Q: What is the target?

A: It is a nonstructural protein, or possibly one domain of it, and the binder is a nanobody. The structures and binding effects described here are all computed, and none is measured.

Q: Here are the sequences, each numbered sequentially rather than by an antibody scheme.

Target: MIYNVYAIDDLKTTYLSPALAPSHAAAIRDFKLAYAQPGTPLHECPEDFRLVLLGTYDNSNGKLSACELEVIFDGKNLNAGEDAR

Starting nanobody: QVQLVESGGGLVQAGGSLRLSCAASGRTSSIYAMGWFRQAPGKEREFVAAIRWSSGTTYYADSVKGRFTISRDNAKNTVYLQMNSLKPEDTAVYYCAASTIIGFFNPDEEMYQYWGQGTQVTVSS

Here is the predicted structure of the unmutated complex.
Amino acid sequence: MIYNVYAIDDLKTTYLSPALAPSHAAAIRDFKLAYAQPGTPLHECPEDFRLVLLGTYDNSNGKLSACELEVIFDGKNLNAGEDAR
Amino acid sequence: QVQLVESGGGLVQAGGSLRLSCAASGRTSSIYAMGWFRQAPGKEREFVAAIRWSSGTTYYADSVKGRFTISRDNAKNTVYLQMNSLKPEDTAVYYCAASTIIGFFNPDEEMYQYWGQGTQVTVSS
């Protein structure tokens, strides 16, 4: 199966460890779930973080393919006027 | 490479409790997360709960929050699903699943490569 490869970019330090997701929608949902956890840097300073697409990974053959980096979701937009957190 | 064996299913009255177990064997050092899914007759399989193997971080479907608890025993390569306050709508085949894919959170079926054969849970009114 082909997965997208993402990393959270901490603008104050470095890109964090990469992780796989089956879609941008799944990765964005997971980024928002991580934001909802109090006491983390992402929760306290969401404007320092961005969800970035790095490429794809096919786990059937081990093929990793890089893409031009793309910001999928900017942490400054995690401050939702829609939901209380 | 990873084999999963569920146990603990059965018939229980509404309001009762059951504890499901899932023992993993084989190349268990590759497991990143384990989870539970369920499928009622005529319905799509749905996520119930998952736990990250090393950190113990857990997450639950909204329909089971506060009633179900996932836990692990790393020494036994086993995960448990404690199901309390059971309702007739919890009636389903429960599947254990294991993921070797490093994700953020693992509620999606596509993140799981290994599946048990399922254990039936029936909640009577």
């Amino acid at each position: 199966m082909i997965y997208n490869v993402y990393a959270i970019d901490d603008l104050k330090t470095t890109y964090l460890s990469p992780a796989l997701a089956p879609s941008h929608a799944a990765a964005i949902r997971d980024f928002k779930l991580a934001y909802a956890q109090p006491g983390t840097p992402l929760h306290e300073c969401p404007e320092d973080f961005r969800l970035v697409l790095l490429g794809t990974y096919d786990n059937s053959n081990g093929k990793l393919s890089a893409c031009e980096l793309e910001v999928i979701f900017d942490g400054k937009n995690l401050n939702a006027g829609e939901d209380a957190r | 490479q990873v084999q999963l064996v569920e146990s603990g299913g059965g018939l229980v009255q509404a309001g009762g409790s059951l504890r499901l177990s899932c023992a993993a064997s084989g190349r268990t050092s590759s497991i990143y997360a384990m989870g539970w899914f369920r499928q009622a007759p005529g319905k799509e399989r749905e996520f119930v709960a998952a736990i990250r193997w090393s950190s113990g971080t857990t997450y639950y479907a909204d329909s089971v929050k506060g009633r179900f608890t996932i836990s692990r025993d790393n020494a036994k390569n086993t995960v448990y699903l404690q199901m309390n306050s059971l309702k007739p709508e919890d009636t389903a085949v429960y599947y254990c699943a294991a993921s070797t894919i490093i994700g953020f959170f693992n509620p999606d079926e596509e993140m799981y490569q290994y599946w048990g054969q399922g254990t039936q849970v029936t909640v009577s009114s």

Where is the site?

A: It spans target strands carrying Tyr3, Tyr6 to Ile8, Ala19 to Ala21 and Leu51, a helical stretch from Ala26 to Ala34, and nearby loops.

Q: The first trial is G103Y, in the nanobody's CDR3 loop. What does Gly103 touch?

A: That is unknown, because the starting design has no reliable placement on the target. The replacement is predicted to weaken binding. The pose stays uncertain, so contacts cannot explain the result, and Gly103 remains.

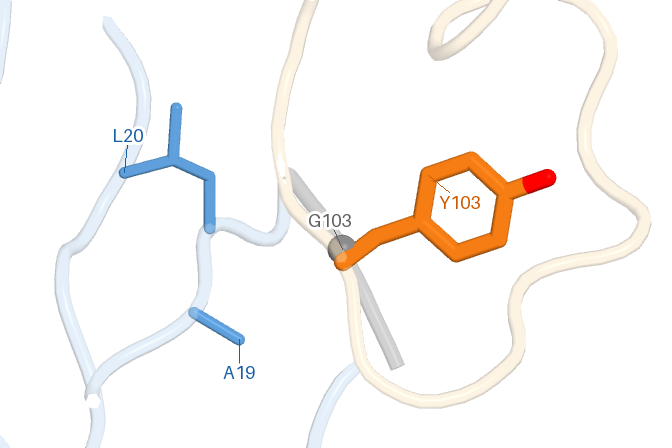
G103Y near target Ala19 and Leu20, with the old side chain gray, the new one orange and target residues blue. Each close-up shows one of several predicted models, with close polar atoms joined by dashes; the discussion ignores those that don't recur across predictions.

Q: What about G103V, at the same unplaced glycine?

A: Valine is also predicted to diminish binding, again without a trustworthy pose. Glycine allows backbone angles that other residues find difficult, and the loop may need that freedom. The starting design stays.

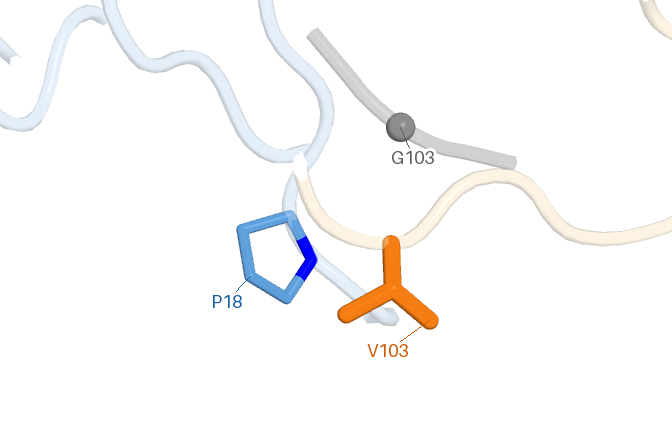
G103V near target Pro18, with the old binder laid onto the new pose.

Q: What does I101V do? Ile101, also in CDR3, has no dependable contacts to go by.

A: It is predicted to strengthen binding, making this the best design so far. Val101 rests against target Leu20, a natural hydrophobic partner. Without a reliable earlier pose, it is unclear why losing a methyl group helps.

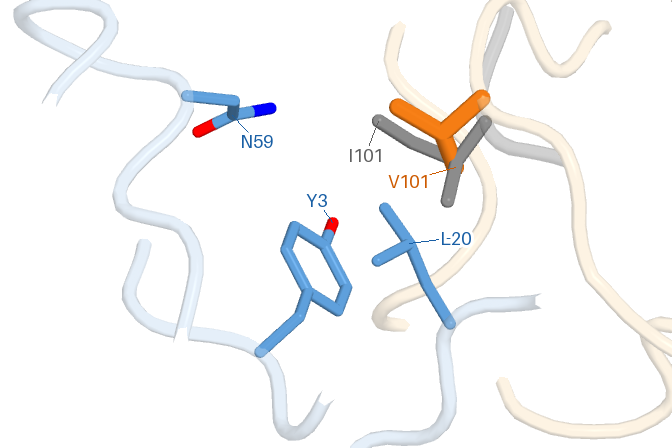
I101V with target Tyr3, Leu20 and Asn59.

Q: And S55D, in CDR2, where Ser55 makes no consistent contact with the target?

A: Predicted binding is essentially unchanged. Asp55 finds no lasting partner either, so the added charge probably lies too far away to matter. Ser55 is retained.

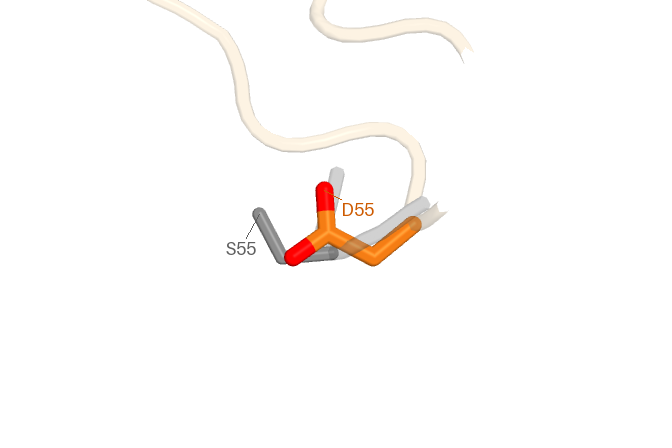
S55D, with no target residue close enough to be drawn.

Q: Back in CDR3, Phe104 lies against target Tyr6, Ile8, Ala19, Asp30 and Leu51. How does F104W fare?

A: The replacement is predicted to boost binding, so the best design so far becomes I101V/F104W. Trp104 keeps those neighbours and also reaches target Ala7. This largely hydrophobic pocket between strands and helix seems to welcome a broad aromatic ring, though the extra contact may not be the cause of the gain.

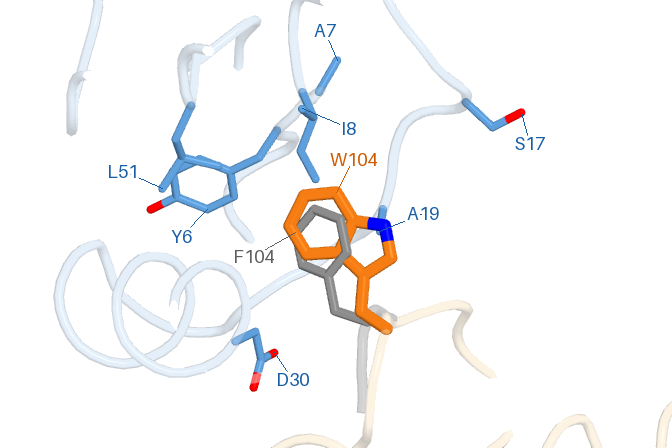
F104W with target Tyr6, Ala7, Ile8, Ala19, Asp30 and Leu51.

Q: In that design, Gly103 only grazes target Ala19 and Leu20. What happens with G103S?

A: It is predicted to weaken binding, and glycine stays. Ser103 brushes the same residues, while the binder's Tyr59 loses contact with target Leu33. Since tyrosine, valine and serine all fare worse here, the loop probably needs glycine's flexibility or its small size.

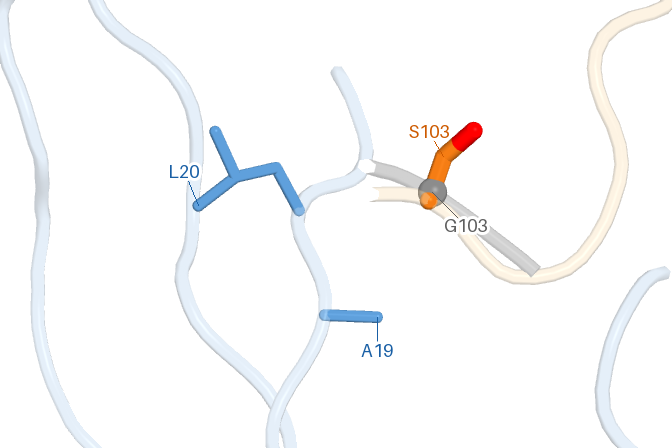
G103S with target Ala19 and Leu20.

Q: Trp104 sits among target Tyr6, Ala7, Ile8, Ala19, Asp30 and Leu51. What comes of W104G?

A: This is predicted to diminish binding sharply, and the nanobody can no longer be placed with confidence. Glycine leaves nothing to fill the pocket, which suggests that the ring anchors the loop. Trp104 is kept.

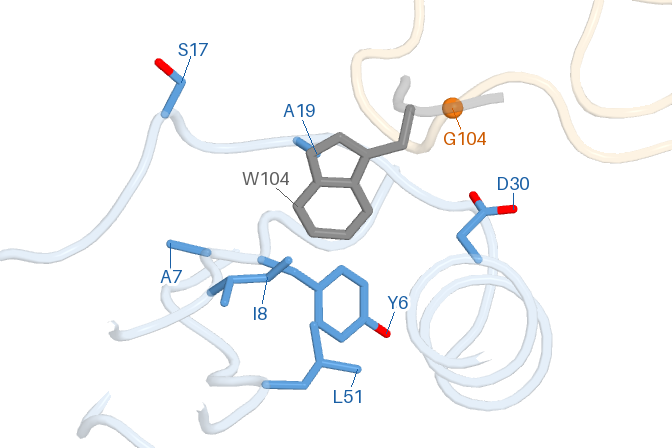
W104G with target Tyr6, Ala7, Ile8, Ala19, Asp30 and Leu51.

Q: Pro107 in CDR3 leans on target Arg29. How does P107L turn out?

A: Leucine is predicted to strengthen binding greatly, and I101V/F104W/P107L is now the best design so far. Leu107 still meets Arg29, and the contact between binder Tyr59 and target Leu33 disappears, so the contacts alone do not explain the gain. Leucine may cover the hydrocarbon part of the arginine better, or removing proline's constraint may let the loop settle.

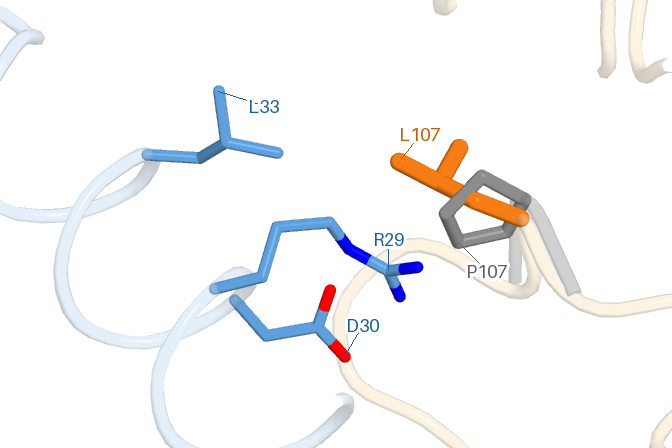
P107L with target Arg29, Asp30 and Leu33.

Q: Phe105, also in CDR3, covers Asp30, Leu33 and Ala34 on the target helix. What is the effect of F105G?

A: It is predicted to weaken binding severely, so Phe105 remains. Gly105 makes only a glancing contact with Asp30. The likely cost is leaving the hydrophobic surface of Leu33 and Ala34 uncovered.

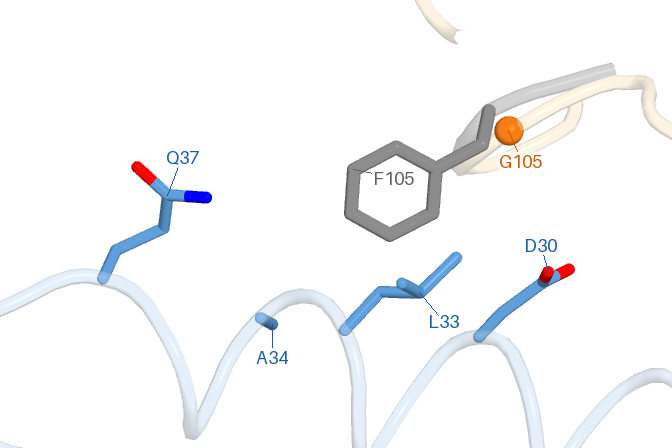
F105G with target Asp30, Leu33, Ala34 and Gln37.

Q: And F105S, replacing that same ring on the helix?

A: Serine, too, is predicted to diminish binding greatly and is not kept. Ser105 forms hydrogen bonds to target Arg29 and Asp30 but loses Leu33 and Ala34. Polar bonds at an exposed surface compete with water, and these apparently cannot make up for the lost packing.

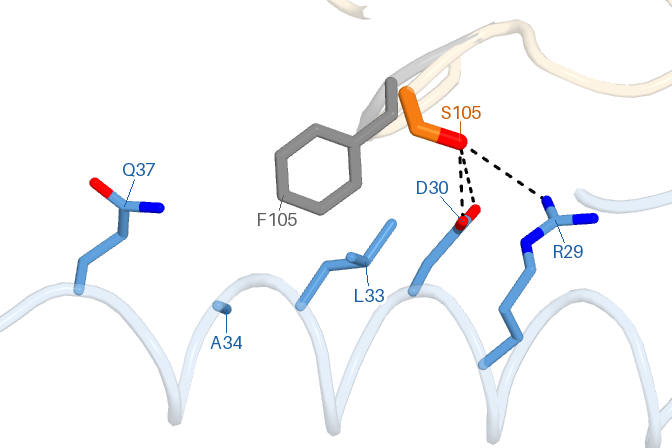
F105S with target Arg29, Asp30, Leu33 and Ala34.

Q: Val101 now touches target Tyr3 and Leu20. What does V101I do?

A: It is predicted to leave binding about the same, so valine stays. Ile101 keeps those contacts and extends to target Asn59. Valine's earlier advantage does not reappear with Trp104 and Leu107 present, so either branched side chain seems to fit this design.

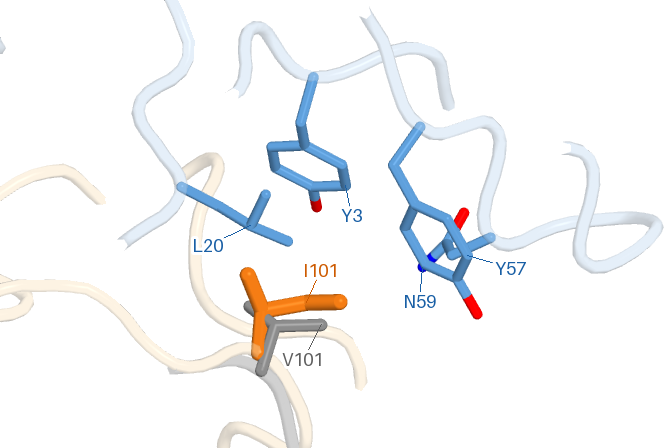
V101I with target Tyr3, Leu20, Tyr57 and Asn59.

Q: Asp108 in CDR3 sits against target Pro22 and forms a salt bridge with Arg29. What about D108S?

A: The replacement is predicted to weaken binding, and Asp108 is retained. Ser108 still makes a hydrogen bond to Arg29, but the charge pairing and the Pro22 contact are gone. A neutral hydroxyl is probably a poorer partner for arginine than a carboxylate.

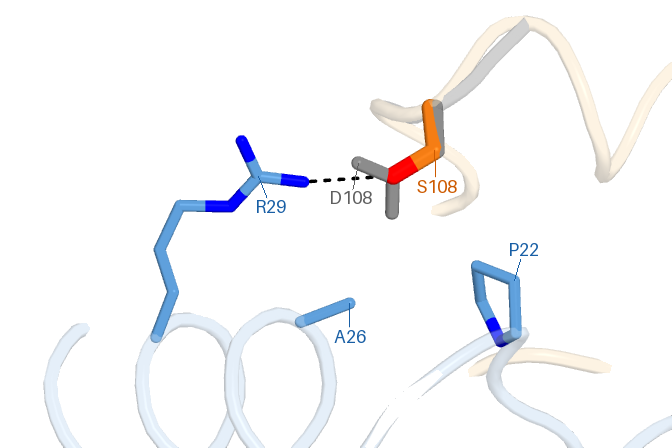
D108S with target Pro22, Ala26 and Arg29.

Q: How does F105K do, in place of the phenylalanine over target Asp30, Leu33 and Ala34?

A: Lysine is predicted to diminish binding heavily, so Phe105 stays. Lys105 lies along Asp30 and Leu33, but misses Ala34 and forms no salt bridge with the aspartate. Taken with glycine and serine, this suggests that the helix favors a broad hydrophobic face over a small or charged side chain.

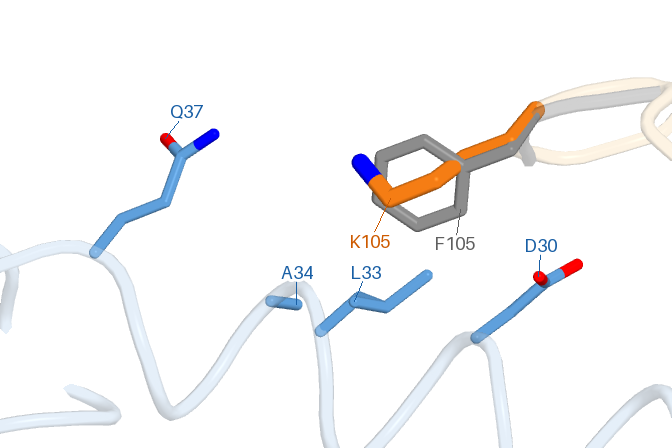
F105K with target Asp30, Leu33, Ala34 and Gln37.

Q: Gln113, near the end of CDR3, makes a hydrogen bond to target Tyr3. What follows from Q113L?

A: It is predicted to weaken binding, and glutamine is kept. Leu113 has no persistent contact with the target. Its side chain cannot form hydrogen bonds, so it probably gives up a useful polar link and gains no packing in return.

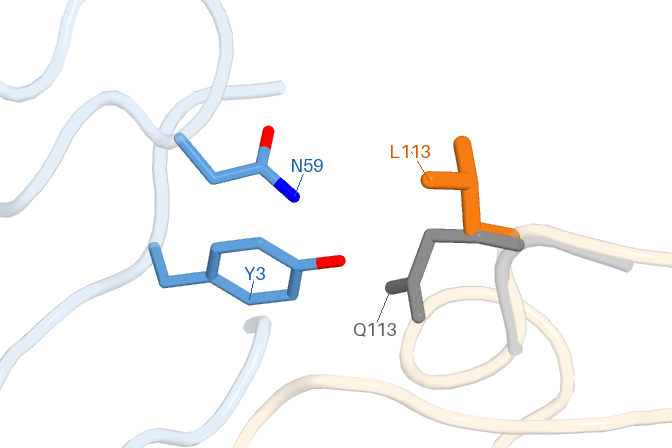
Q113L with target Tyr3 and Asn59.

Q: What does V101F do where valine meets target Tyr3 and Leu20?

A: Phenylalanine is predicted to diminish binding steeply, so Val101 remains. Phe101 touches Tyr3, Leu20 and Asn59, as isoleucine does, but the hydrogen bond from binder Gln113 to Tyr3 is lost. The ring may be too bulky for this space, disturbing its neighbours.

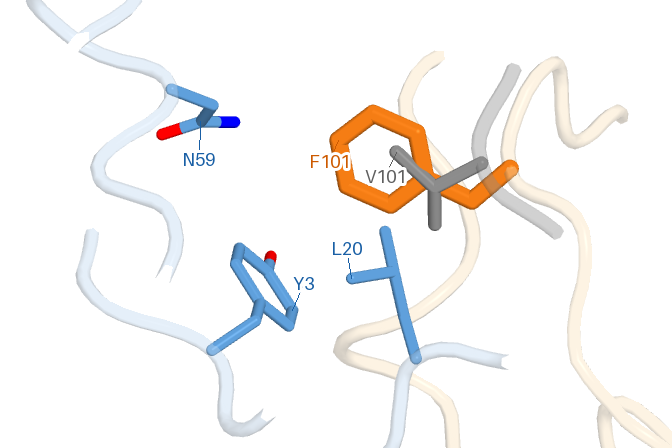
V101F with target Tyr3, Leu20 and Asn59.

Q: Met111 in CDR3 also nestles against target Tyr3 and Leu20. How does M111W fare?

A: It is predicted to weaken binding drastically, and Met111 stays. The pose becomes unreliable, so no new contacts can be assigned. A plausible reading is that flexible methionine fits a space where rigid, bulky tryptophan cannot.

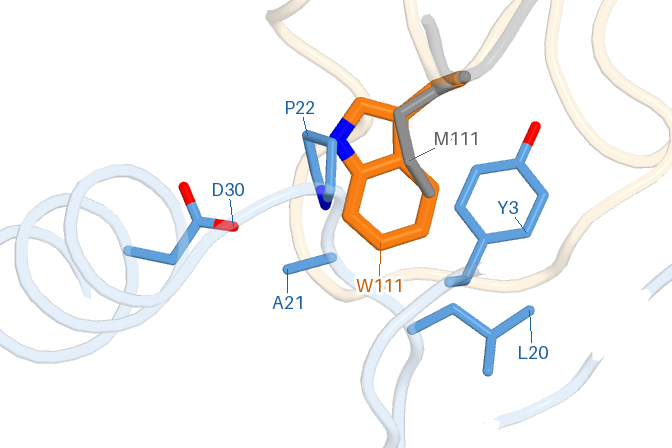
M111W laid onto the earlier design's pose, with target Tyr3, Leu20, Ala21, Pro22 and Asp30.

Q: What about W104F, in the pocket where Trp104 touches target Tyr6, Ala7, Ile8, Ala19, Asp30 and Leu51?

A: Predicted binding hardly changes, and Trp104 is retained. Phe104 holds all those contacts except Ala7. Tryptophan's earlier edge is not evident with Leu107 present, so filling the pocket with a ring seems to matter more than which ring it is.

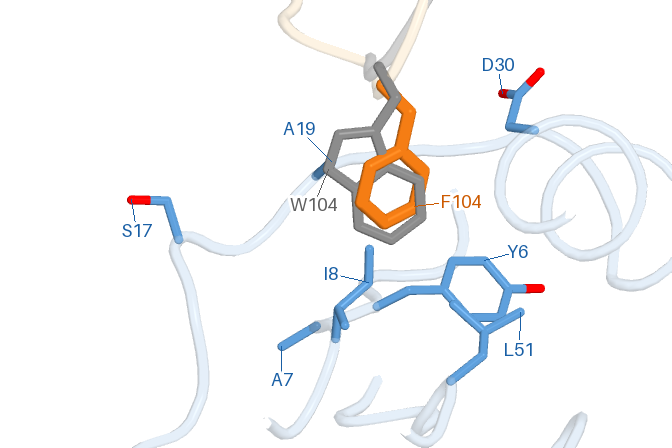
W104F with target Tyr6, Ala7, Ile8, Ala19, Asp30 and Leu51.

Q: Which design is best overall?

A: It is I101V/F104W/P107L, which is predicted to bind far more strongly than the starting nanobody and has a confidently modelled interface.

Final nanobody: QVQLVESGGGLVQAGGSLRLSCAASGRTSSIYAMGWFRQAPGKEREFVAAIRWSSGTTYYADSVKGRFTISRDNAKNTVYLQMNSLKPEDTAVYYCAASTVIGWFNLDEEMYQYWGQGTQVTVSS

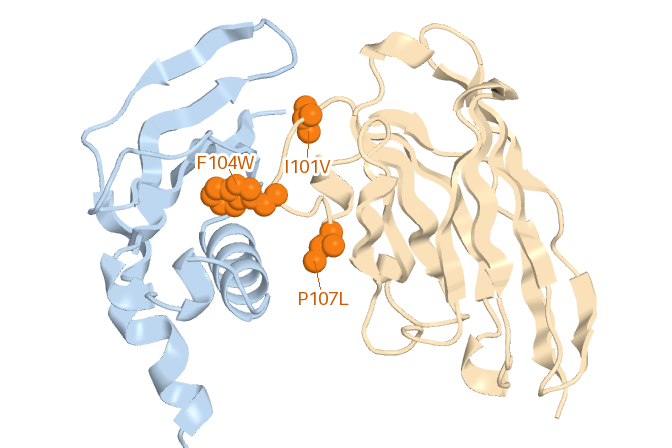
The whole final complex, with the target pale blue, the binder pale orange and the side chains that differ from the start as orange spheres.

Q: What does this target want from a binder?

A: The predictions favor an interface carried by CDR3, with tryptophan or phenylalanine at binder position 104 filling the pocket around target Tyr6, Ile8, Ala19 and Leu51, and Phe105 covering Leu33 and Ala34 on the helix. Beside target Arg29, they favor leucine over proline at 107 and a negative charge at 108.

Against target Tyr3 and Leu20, they favor moderate hydrophobic side chains, valine or isoleucine at 101 and methionine at 111, with Gln113 supplying a hydrogen bond to Tyr3. The binder's Ile102 bonds backbone to backbone with Leu20, and its Glu110 touches Met1 and Pro22 and makes a backbone hydrogen bond to Tyr3, though no trial varies either.

The predictions argue against replacing Gly103, emptying the pocket at 104, putting small or charged residues at 105, crowding 101 or 111 with aromatic rings, and giving up the polar partnerships of Asp108 and Gln113.